# Designing a nanobody against an SRPBCC family protein

The target is an SRPBCC family protein from Bacillales, possibly a single domain of it.

Target sequence: MIEWKEEVVIKQHIEKVWELFSEENKQRIMPKVESSKLVHEEPGMVGSKYVEKYREGKRVETYIVEVKGYEDLPHFKYKRISFVLAHAFEVDLSFQLEKISENETRFIYAGSNKGLNFVGKALMKLGGQKNNLKVVYEFLERVNNEALLEN

Starting nanobody: QVQLQESGGGLVQAGGSLRLSCAASGTISGKVVFGWYRQAPGKERELVAGIFNERNTDYADSVKGRFTISRDNAKNTVYLQMNSLKPEDTAVYYCAVFTGFNTELGAIDVYWGQGTQVTVSS

Here is the predicted structure of the unmutated complex.
């Protein structure tokens, strides 16, 4: 299992940062997600499911995302999702925003990757933590940069 | 970019044997893991056998002792020898190669074949 929890302070209002996590803005922070379609809706969001398509060149992976946590309050935003990728890994991601001021927001990005079978476990032993941290920091930077384009 | 082509599927009587082949083309660098998966109608795709090298293989419990995964690195080909086939083995069989672990969106660098149908009649 690979786990992370990292944060950045973004010089932007919490509601503007939160807009990036809407369905319509998903490709701005996750550019390889080609589509995300709601296929099951629950009141309060938790348990809602989306079918997503992830494109890498000509290859397309399809997976189902389940919302595991959701809060949308004036000073605190939270979204947690999970999905199984490539029939080998369970991915759990959380996005948390905390209002610092009218123009500063703390963004906390946490998650885990867990190998579900021989393939997933073998790849985790071979690869891993260093490459994951690079991707985590690239994601934080992308969210920060996109948020600063909002005014 | 890697392309995979499965072959060797077909219709077979229960108790019979088939050998699936998966030819990989394109550039594969570094250490990789191959897997044979299967998907029956109305069921999720499942790992049947995995191979890292000759000493590191594993199998689903339902096929242990009946199926053997192997690879020929000179031909870039992975095989699944399927013996003592049962009607429950009926599915589309997919070859996959996992070329890296990259957590962009929790992503794995994986390539799938198109699948080959195996039908086991009673």
């Amino acid at each position: 299992m690979i786990e992370w929890k990292e944060e950045v302070v973004i010089k932007q209002h919490i509601e503007k940062v939160w807009e990036l996590f809407s369905e319509e803005n998903k490709q701005r922070i996750m550019p390889k997600v080609e589509s995300s379609k709601l296929v099951h809706e629950e009141p309060g969001m938790v348990g809602s499911k989306y079918v997503e398509k992830y494109r890498e060149g000509k290859r397309v992976e399809t997976y189902i995302v389940e919302v595991k946590g959701y809060e949308d309050l004036p000073h605190f935003k939270y979204k947690r999702i999970s999905f199984v990728l490539a029939h080998a890994f369970e991915v759990d991601l959380s996005f948390q925003l905390e209002k610092i001021s009218e123009n500063e927001t703390r963004f906390i990005y946490a998650g885990s990757n867990k190998g579900l079978n021989f393939v997933g476990k073998a790849l985790m032993k071979l690869g891993g933590q260093k490459n994951n941290l690079k991707v985590v920091y690239e994601f934080l930077e992308r969210v920060n940069n996109e948020a600063l384009l909002e005014n | 970019q890697v392309q995979l082509q499965e072959s060797g599927g077909g219709l077979v009587q229960a108790g019979g044997s088939l050998r699936l082949s998966c030819a990989a083309s394109g550039t594969i660098s570094g250490k990789v893991v191959f897997g044979w998966y299967r998907q029956a109608p109305g069921k999720e795709r499942e790992l049947v056998a995995g191979i890292f090298n000759e000493r590191n293989t594993d199998y689903a419990d339902s096929v242990k002792g009946r199926f053997t995964i192997s690879r020929d690195n000179a031909k870039n080909t992975v095989y699944l020898q399927m013996n003592s086939l049962k009607p429950e083995d009926t599915a589309v069989y997919y070859c996959a190669v996992f070329t890296g672990f990259n957590t962009e969106l929790g992503a794995i660098d994986v390539y799938w074949g198109q699948g080959t149908q195996v039908t086991v009649s009673s």

The site combines helices, strands and loops. It includes a hydrophobic helical face (target Phe118, Val119, Leu123, Leu126), a stretch from Leu85 to Phe89, and polar residues such as Arg59, Glu61 and Asn113. Numbering runs sequentially along each chain and follows no antibody scheme.

Every structure here, and every gain, loss or tie, is calculated rather than measured. Substitutions are always in the binder, and each variant is compared with the template, the best design so far.

## Variant 1

Problem: What does F98D + I108Y, both in CDR3, do to the starting design?

Solution: Predicted affinity decreases sharply, and no reliable pose emerges. In the template, Phe98 rests on target Val119 and Leu123, and Ile108 on target Leu85, Ala86 and Phe89. Burying a carboxylate there is probably costly, and tyrosine may crowd its neighbors. The template stays.

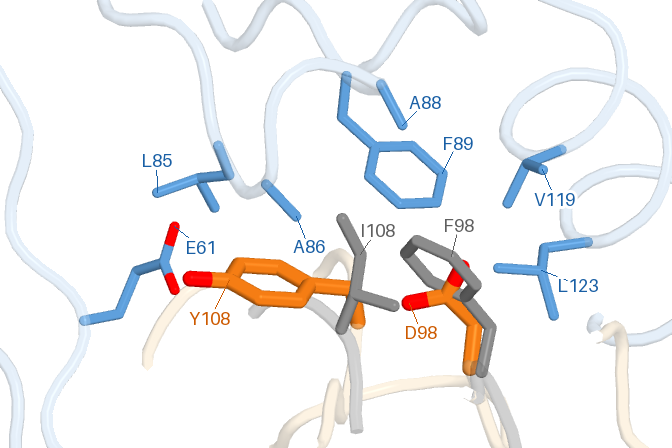
F98D and I108Y near target Leu85, Phe89, Val119 and Leu123, with old side chains gray, new ones orange and target residues blue. These views use one predicted model apiece and draw its polar contacts as dashes; the text goes by what most predictions agree on, which may be fewer bonds.

## Variant 2

Problem: How does F52L + D58S + N102Y, spanning CDR2 and CDR3, compare?

Solution: Predicted binding is about the same, so the template is kept. Leu52 only grazes target Leu126, which Phe52 lay against, while Ser58 preserves contact with target Phe118. Tyr102 reaches target Ile2, Asn131 and Asn132, where asparagine did little. Gains and losses may cancel.

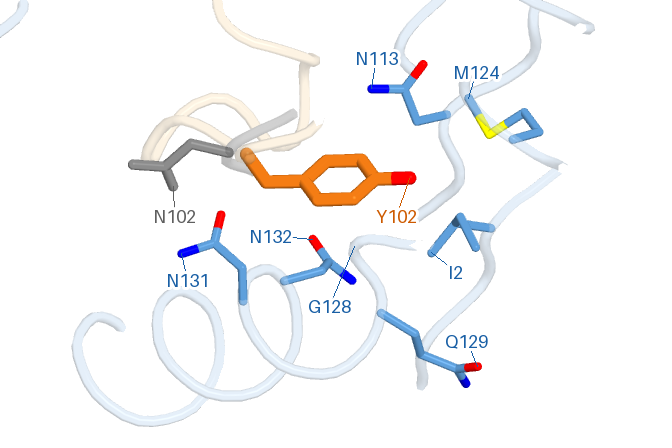
N102Y beside target Ile2, Asn131 and Asn132.

## Variant 3

Problem: What follows from E104L + I108V + V110Y in CDR3?

Solution: The set is computed to be roughly neutral and is not adopted. Position 104 loses target Lys32, and the shorter Val108 retains only target Phe89. Tyr110 adds a hydrogen bond to target Glu61, but framework Trp112 loses its own bond to that residue, and framework Tyr37 its bond to target His87.

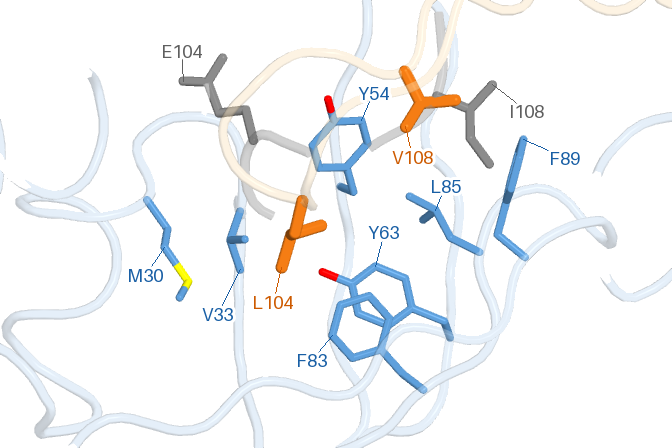
E104L and I108V near target Met30, Leu85 and Phe89, with the old binder overlaid on the new pose.

## Variant 4

Problem: How does V33K + G50L + F98L, one substitution per CDR, fare?

Solution: This is expected to be a much weaker binder, with no dependable pose, and is discarded. Val33 and Phe98 both cover target Val119 and Leu123, a nonpolar patch probably ill suited to lysine. Gly50 lies near target Phe118, where leucine may lack room.

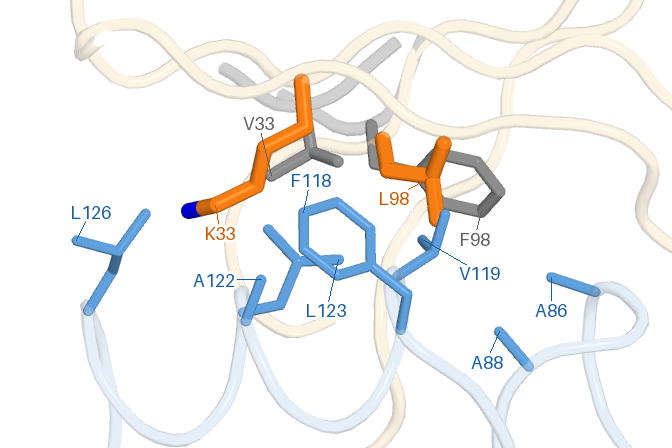
V33K and F98L near target Val119 and Leu123, with the variant overlaid on the earlier pose.

## Variant 5

Problem: What is the effect of N102I + I108V in CDR3?

Solution: Predicted affinity is essentially unchanged, and the template stands. Ile102, like asparagine, only brushes target Val135. Val108 keeps target Phe89 but gives up Leu85 and Ala86, and binder Val110 loses its backbone hydrogen bond to target Arg59. The contacts do not explain why these losses cost so little.

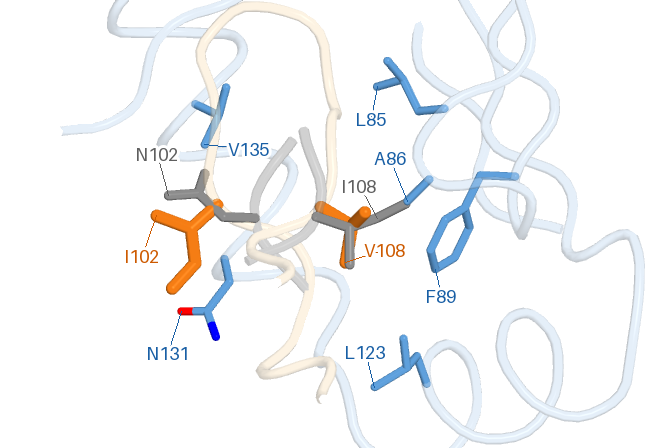
N102I and I108V with target Leu85, Phe89 and Val135.

## Variant 6

Problem: What happens with D58L in CDR2 and A107I in CDR3 (D58L + A107I)?

Solution: The pair is computed to be highly unfavorable, lacks a trustworthy pose and is dropped. Binder Asp58 sits against target Phe118, and Ala107 against target Tyr54. Branched hydrophobic side chains may fit these spots poorly, though either substitution could be responsible.

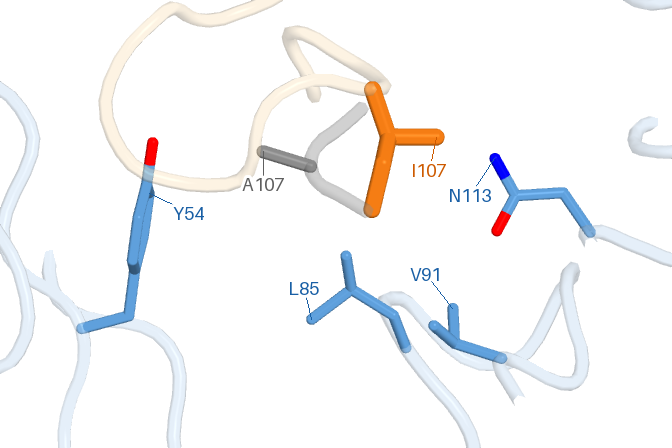
A107I near target Tyr54, Leu85 and Val91, with the variant overlaid on the earlier pose.

## Variant 7

Problem: How does G50D + F98M, in CDR2 and CDR3, perform?

Solution: Predicted binding is far weaker and the pose uncertain, so the template remains. Aspartate brings charge close to target Phe118, while flexible methionine replaces the flat ring covering target Val119 and Leu123. Either could disturb the fit against this helix.

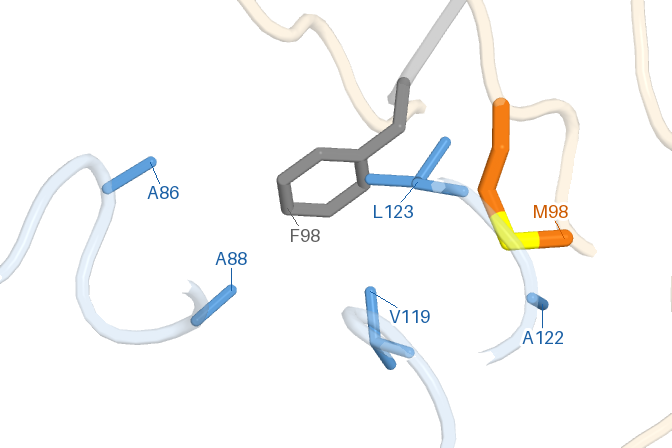
F98M beside target Ala86, Val119 and Leu123.

## Variant 8

Problem: What does V110F + Y111K, at the end of CDR3, do?

Solution: Predicted affinity decreases, no convincing pose is found, and the template is retained. Val110 contacts target Ala86 and bonds through its backbone to target Arg59, which Tyr111 skims. Because variant 3 tolerates a ring at 110, repulsion between Lys111 and that arginine is a plausible but unproven cause.

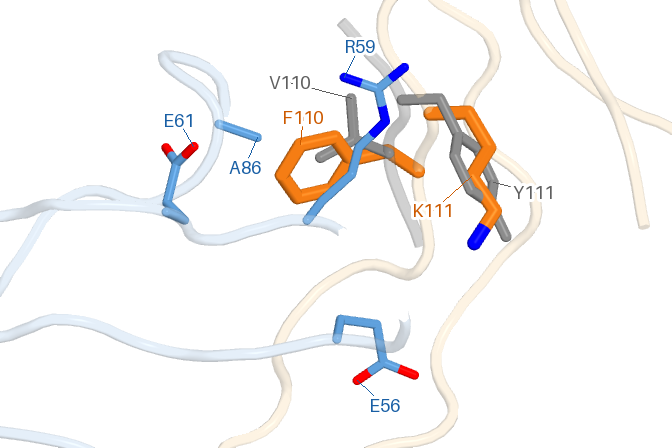
V110F and Y111K near target Arg59, Glu61 and Ala86.

## Variant 9

Problem: How does G50L + I51M + T103R, in CDR2 and CDR3, compare?

Solution: A much weaker binder is expected, without a credible pose, and it is set aside. Thr103 hydrogen-bonds to target Asn132 and touches Val135, a fit that long arginine may spoil. Gly50 and Ile51 only skirt target Phe118. Every replacement of Gly50 so far accompanies a large predicted loss, hinting at tight space.

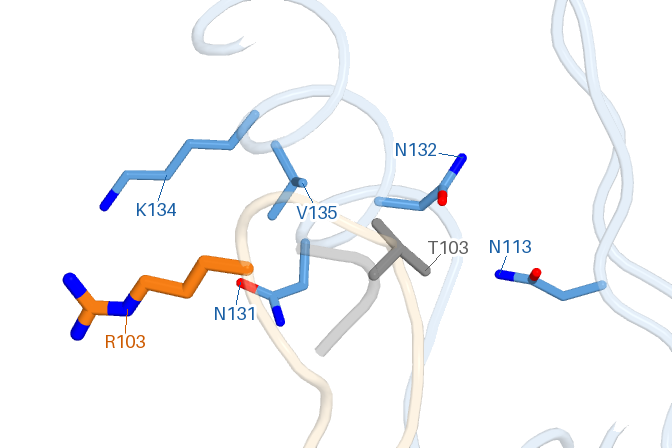
T103R near target Asn132, Lys134 and Val135, with the variant overlaid on the earlier pose.

## Variant 10

Problem: What follows from N56D + F101R + N102R, in CDR2 and CDR3?

Solution: Predicted affinity increases, and this variant becomes the template. Binder Asp56 settles against target Phe118 and forms a salt bridge with target Lys125. Arg101 abandons phenylalanine's contacts with target Ile2, Phe89, Asn113, Met124 and Asn131, pairing instead with target Glu56, despite the like charge of nearby Arg59. Arg102 lies along target Asn132 and Val135. The new charge pairs may help, but no substitution is isolated.

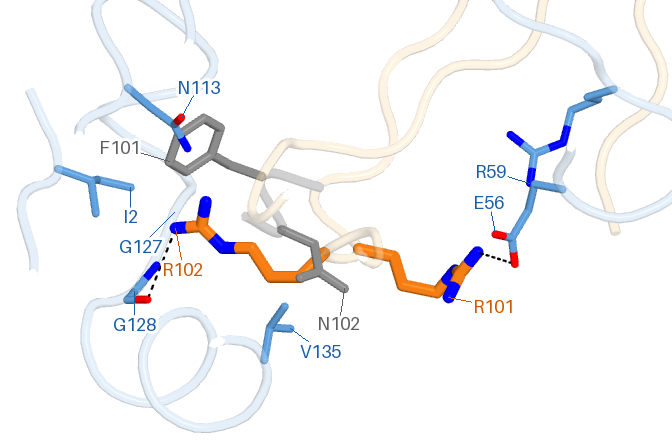
F101R and N102R with target Glu56, Arg59 and Val135, with the old binder overlaid on the new pose.

## Variant 11

Problem: What is the effect of G106Y + D109E in CDR3?

Solution: Predicted binding is much stronger, and both substitutions carry forward into a new template. Gly106 offered a backbone hydrogen bond to target Asn113; Tyr106 nestles among target Met30, Tyr54, Leu93 and Phe139. Binder Arg102 now bonds to target Asn113 and rests on Phe89, while binder Leu105 reaches target Trp4. Binder Glu109 still touches target Arg59 but lacks aspartate's salt bridge, so filling the hydrophobic pocket seems the likelier source of the gain.

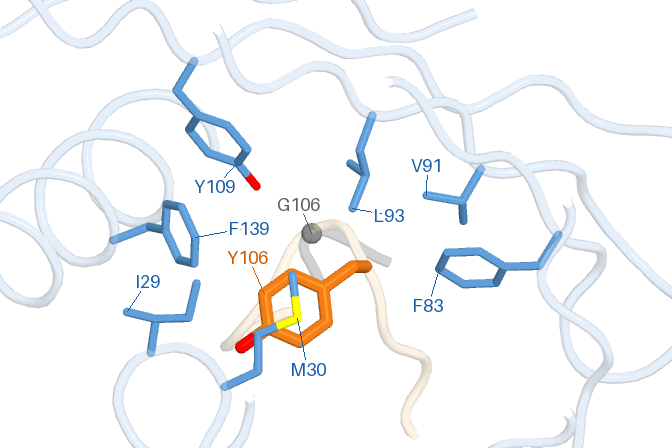
G106Y among target Met30, Leu93 and Phe139.

## Variant 12

Problem: How does R102E + L105E in CDR3 fare?

Solution: Predicted affinity falls steeply, and the template stays. The pose shifts, and Glu102 keeps no stable contact. Leu105 lay against target Trp4, Asn132 and Val135, whereas Glu105 merely grazes target Asn131. Both positions lose their hydrogen bonds to target Asn113. Carboxylates probably suit these partly nonpolar surroundings poorly.

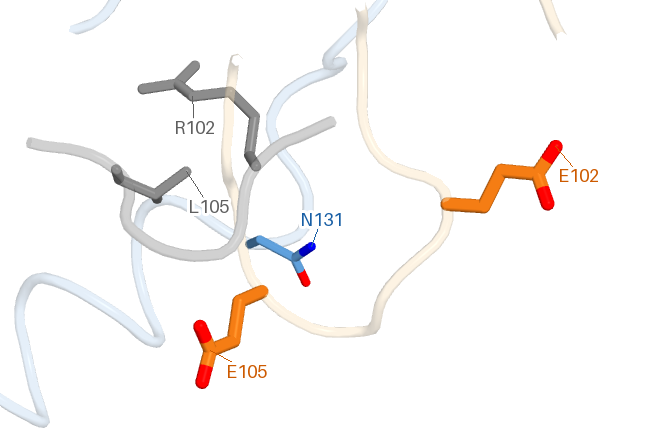
R102E and L105E near target Asn131, with the old binder overlaid on the new pose.

## Variant 13

Problem: What does D56S + G100S + R102D, in CDR2 and CDR3, do?

Solution: The combination is computed to be very unfavorable and is not kept. Ser56 loosens contact with target Phe118, and Ser100, like glycine, hardly meets target Leu123. Asp102 loses target Phe89 and Asn113, probably lacking arginine's reach and hydrogen-bond donors. Binder Phe52 also slips off target Phe118 and Ala122.

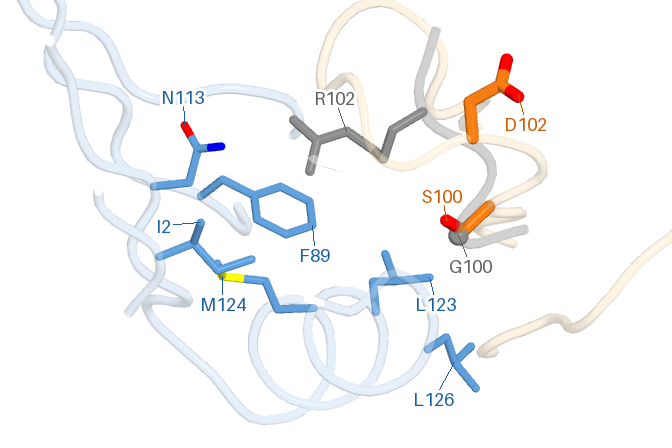
R102D and G100S near target Phe89, Asn113 and Leu123.

## Variant 14

Problem: How does F52L + Y106R, in CDR2 and CDR3, perform?

Solution: It is expected to be a far weaker binder, leaving the template in place. Leu52 holds target Leu126 but not Phe118 or Ala122. Arg106 forfeits all of tyrosine's pocket contacts and only brushes target Leu85, suggesting that the pocket disfavors charge. Binder Arg102 and Leu105 lose their bonds to target Asn113.

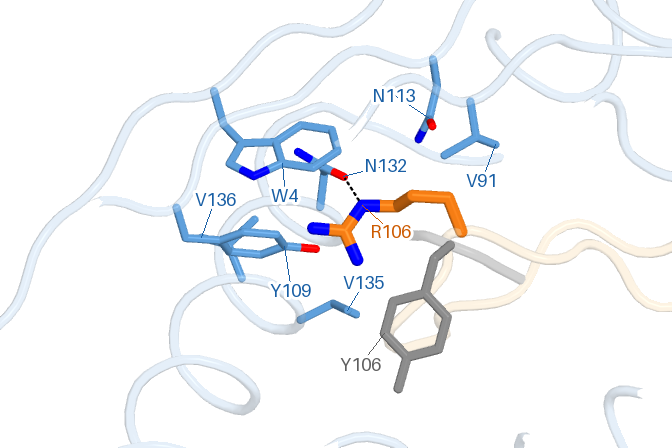
Y106R with target Trp4, Val91 and Asn113.

## Variant 15

Problem: What happens with F98Y + L105F + Y106K in CDR3?

Solution: Predicted binding is much weaker, so the template holds. Tyr98 keeps target Val119 and Leu123 and adds a hydrogen bond to the backbone of target Ala86. Phe105 leaves target Trp4 and Asn113 for Leu93 and Phe139, while Lys106 barely reaches target Tyr54 and Glu56. The ring at 105 apparently cannot make up for the combined losses.

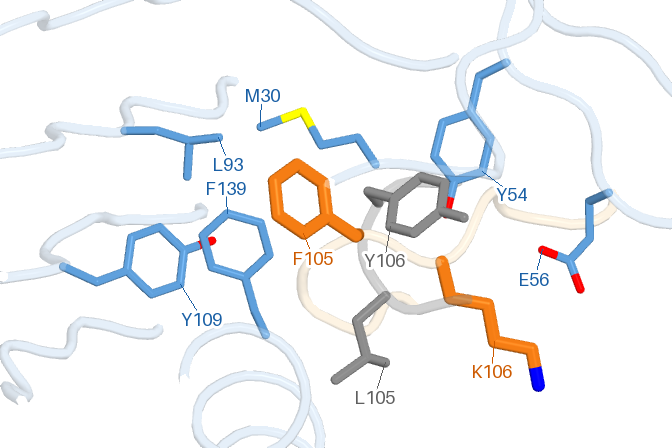
Y106K and L105F near target Tyr54, Leu93 and Phe139, with the old binder overlaid on the new pose.

## Variant 16

Problem: What follows from F52L + R102G, in CDR2 and CDR3?

Solution: A large decrease in predicted affinity leaves the template unchanged. Leu52 again retains only target Leu126. Gly102 has no side chain to hold target Phe89 or Asn113, and binder Leu105 loses target Trp4, Asn113 and Val135. Arg102 may therefore brace the loop, though F52L could contribute to the decrease.

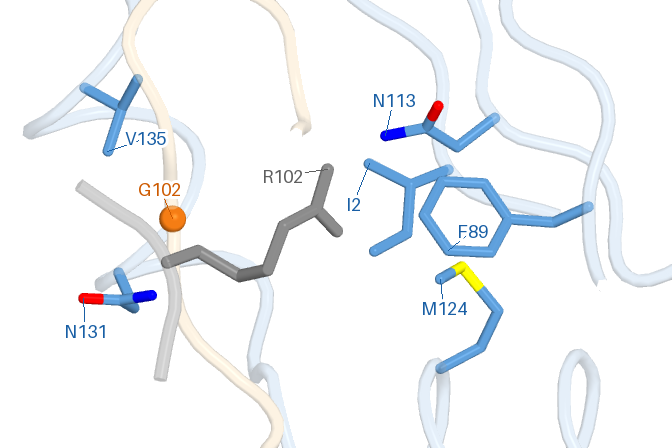
R102G near target Phe89, Asn113 and Val135.

## Variant 17

Problem: How does Y106I + A107S in CDR3 compare?

Solution: The pair is computed to be strongly unfavorable and is discarded. Ile106 contacts target Leu85 and Val91 instead of tyrosine's partners, and Ser107 trades target Tyr54 for Asn131. Binder Arg102 leaves target Phe89 and Asn113 for a salt bridge with Glu138. Hydrophobicity alone seems insufficient at 106, although the serine may share responsibility.

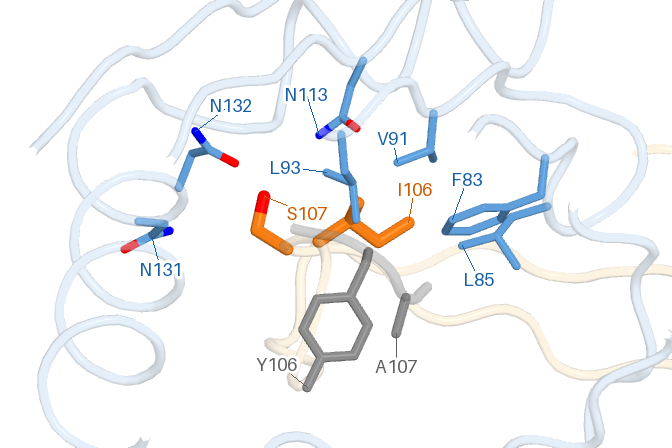
Y106I and A107S with target Leu85, Val91 and Asn131.

## Variant 18

Problem: What is the effect of D58E + G100R, in CDR2 and CDR3?

Solution: Predicted binding weakens greatly, and the template is retained. Glu58 preserves contact with target Phe118, and Arg100 adds packing against target Leu123 and Gly127. However, binder Arg102 loses target Phe89 and Asn113 and approaches the like-charged Lys134, while binder Leu105 loses target Trp4. Bulk at 100 may displace the loop.

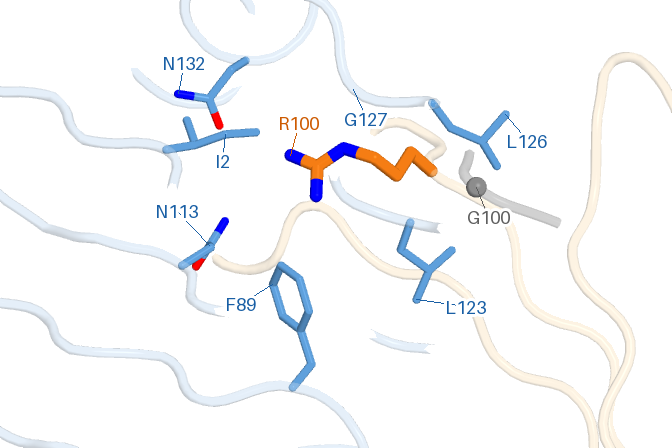
G100R near target Leu123, Leu126 and Gly127.

## The final design

The overall best is variant 11, carrying N56D + F101R + N102R + G106Y + D109E. Its modelled interface is confident, and its predicted binding is much stronger than the starting design's. The salt bridges that binder Asp56 and Arg101 form in variant 10 do not appear in this complex.

Final sequence: QVQLQESGGGLVQAGGSLRLSCAASGTISGKVVFGWYRQAPGKERELVAGIFNERDTDYADSVKGRFTISRDNAKNTVYLQMNSLKPEDTAVYYCAVFTGRRTELYAIEVYWGQGTQVTVSS

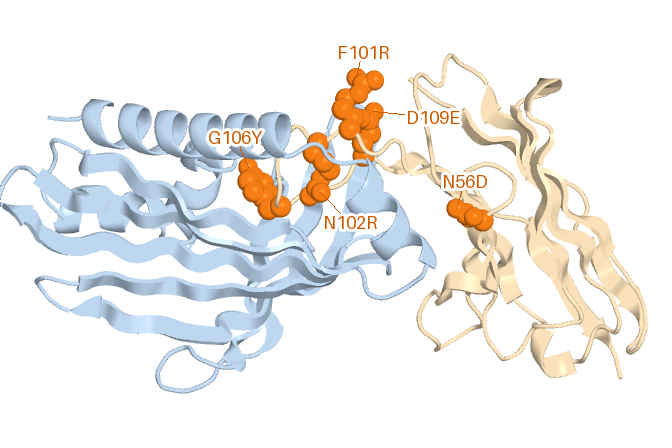
The whole final complex, target pale blue and binder pale orange, with side chains that differ from the start as orange spheres.

## What this target wants from a binder

The predictions favor an aromatic side chain at binder position 106, with tyrosine filling the pocket of target Met30, Tyr54, Leu93 and Phe139. They also favor long, hydrogen-bonding Arg102 and nonpolar Leu105, which both bond to target Asn113, the leucine through its backbone. Every later variant loses the bond from position 102.

On the helical face, the models favor hydrophobic cover from binder Val33, Phe52 and Phe98. Binder Ile108 packs against target Leu85 and Phe89, while framework Tyr37, Arg45 and Trp112 hold target Ala86, His87 and Glu61 between them.

The predictions argue against charge at binder positions 33, 98, 105 and 106, acids or glycine at 102, lysine at 111, and added bulk at 50, 100, 103 and 107. Since every variant combines substitutions, these single-position preferences remain inferences.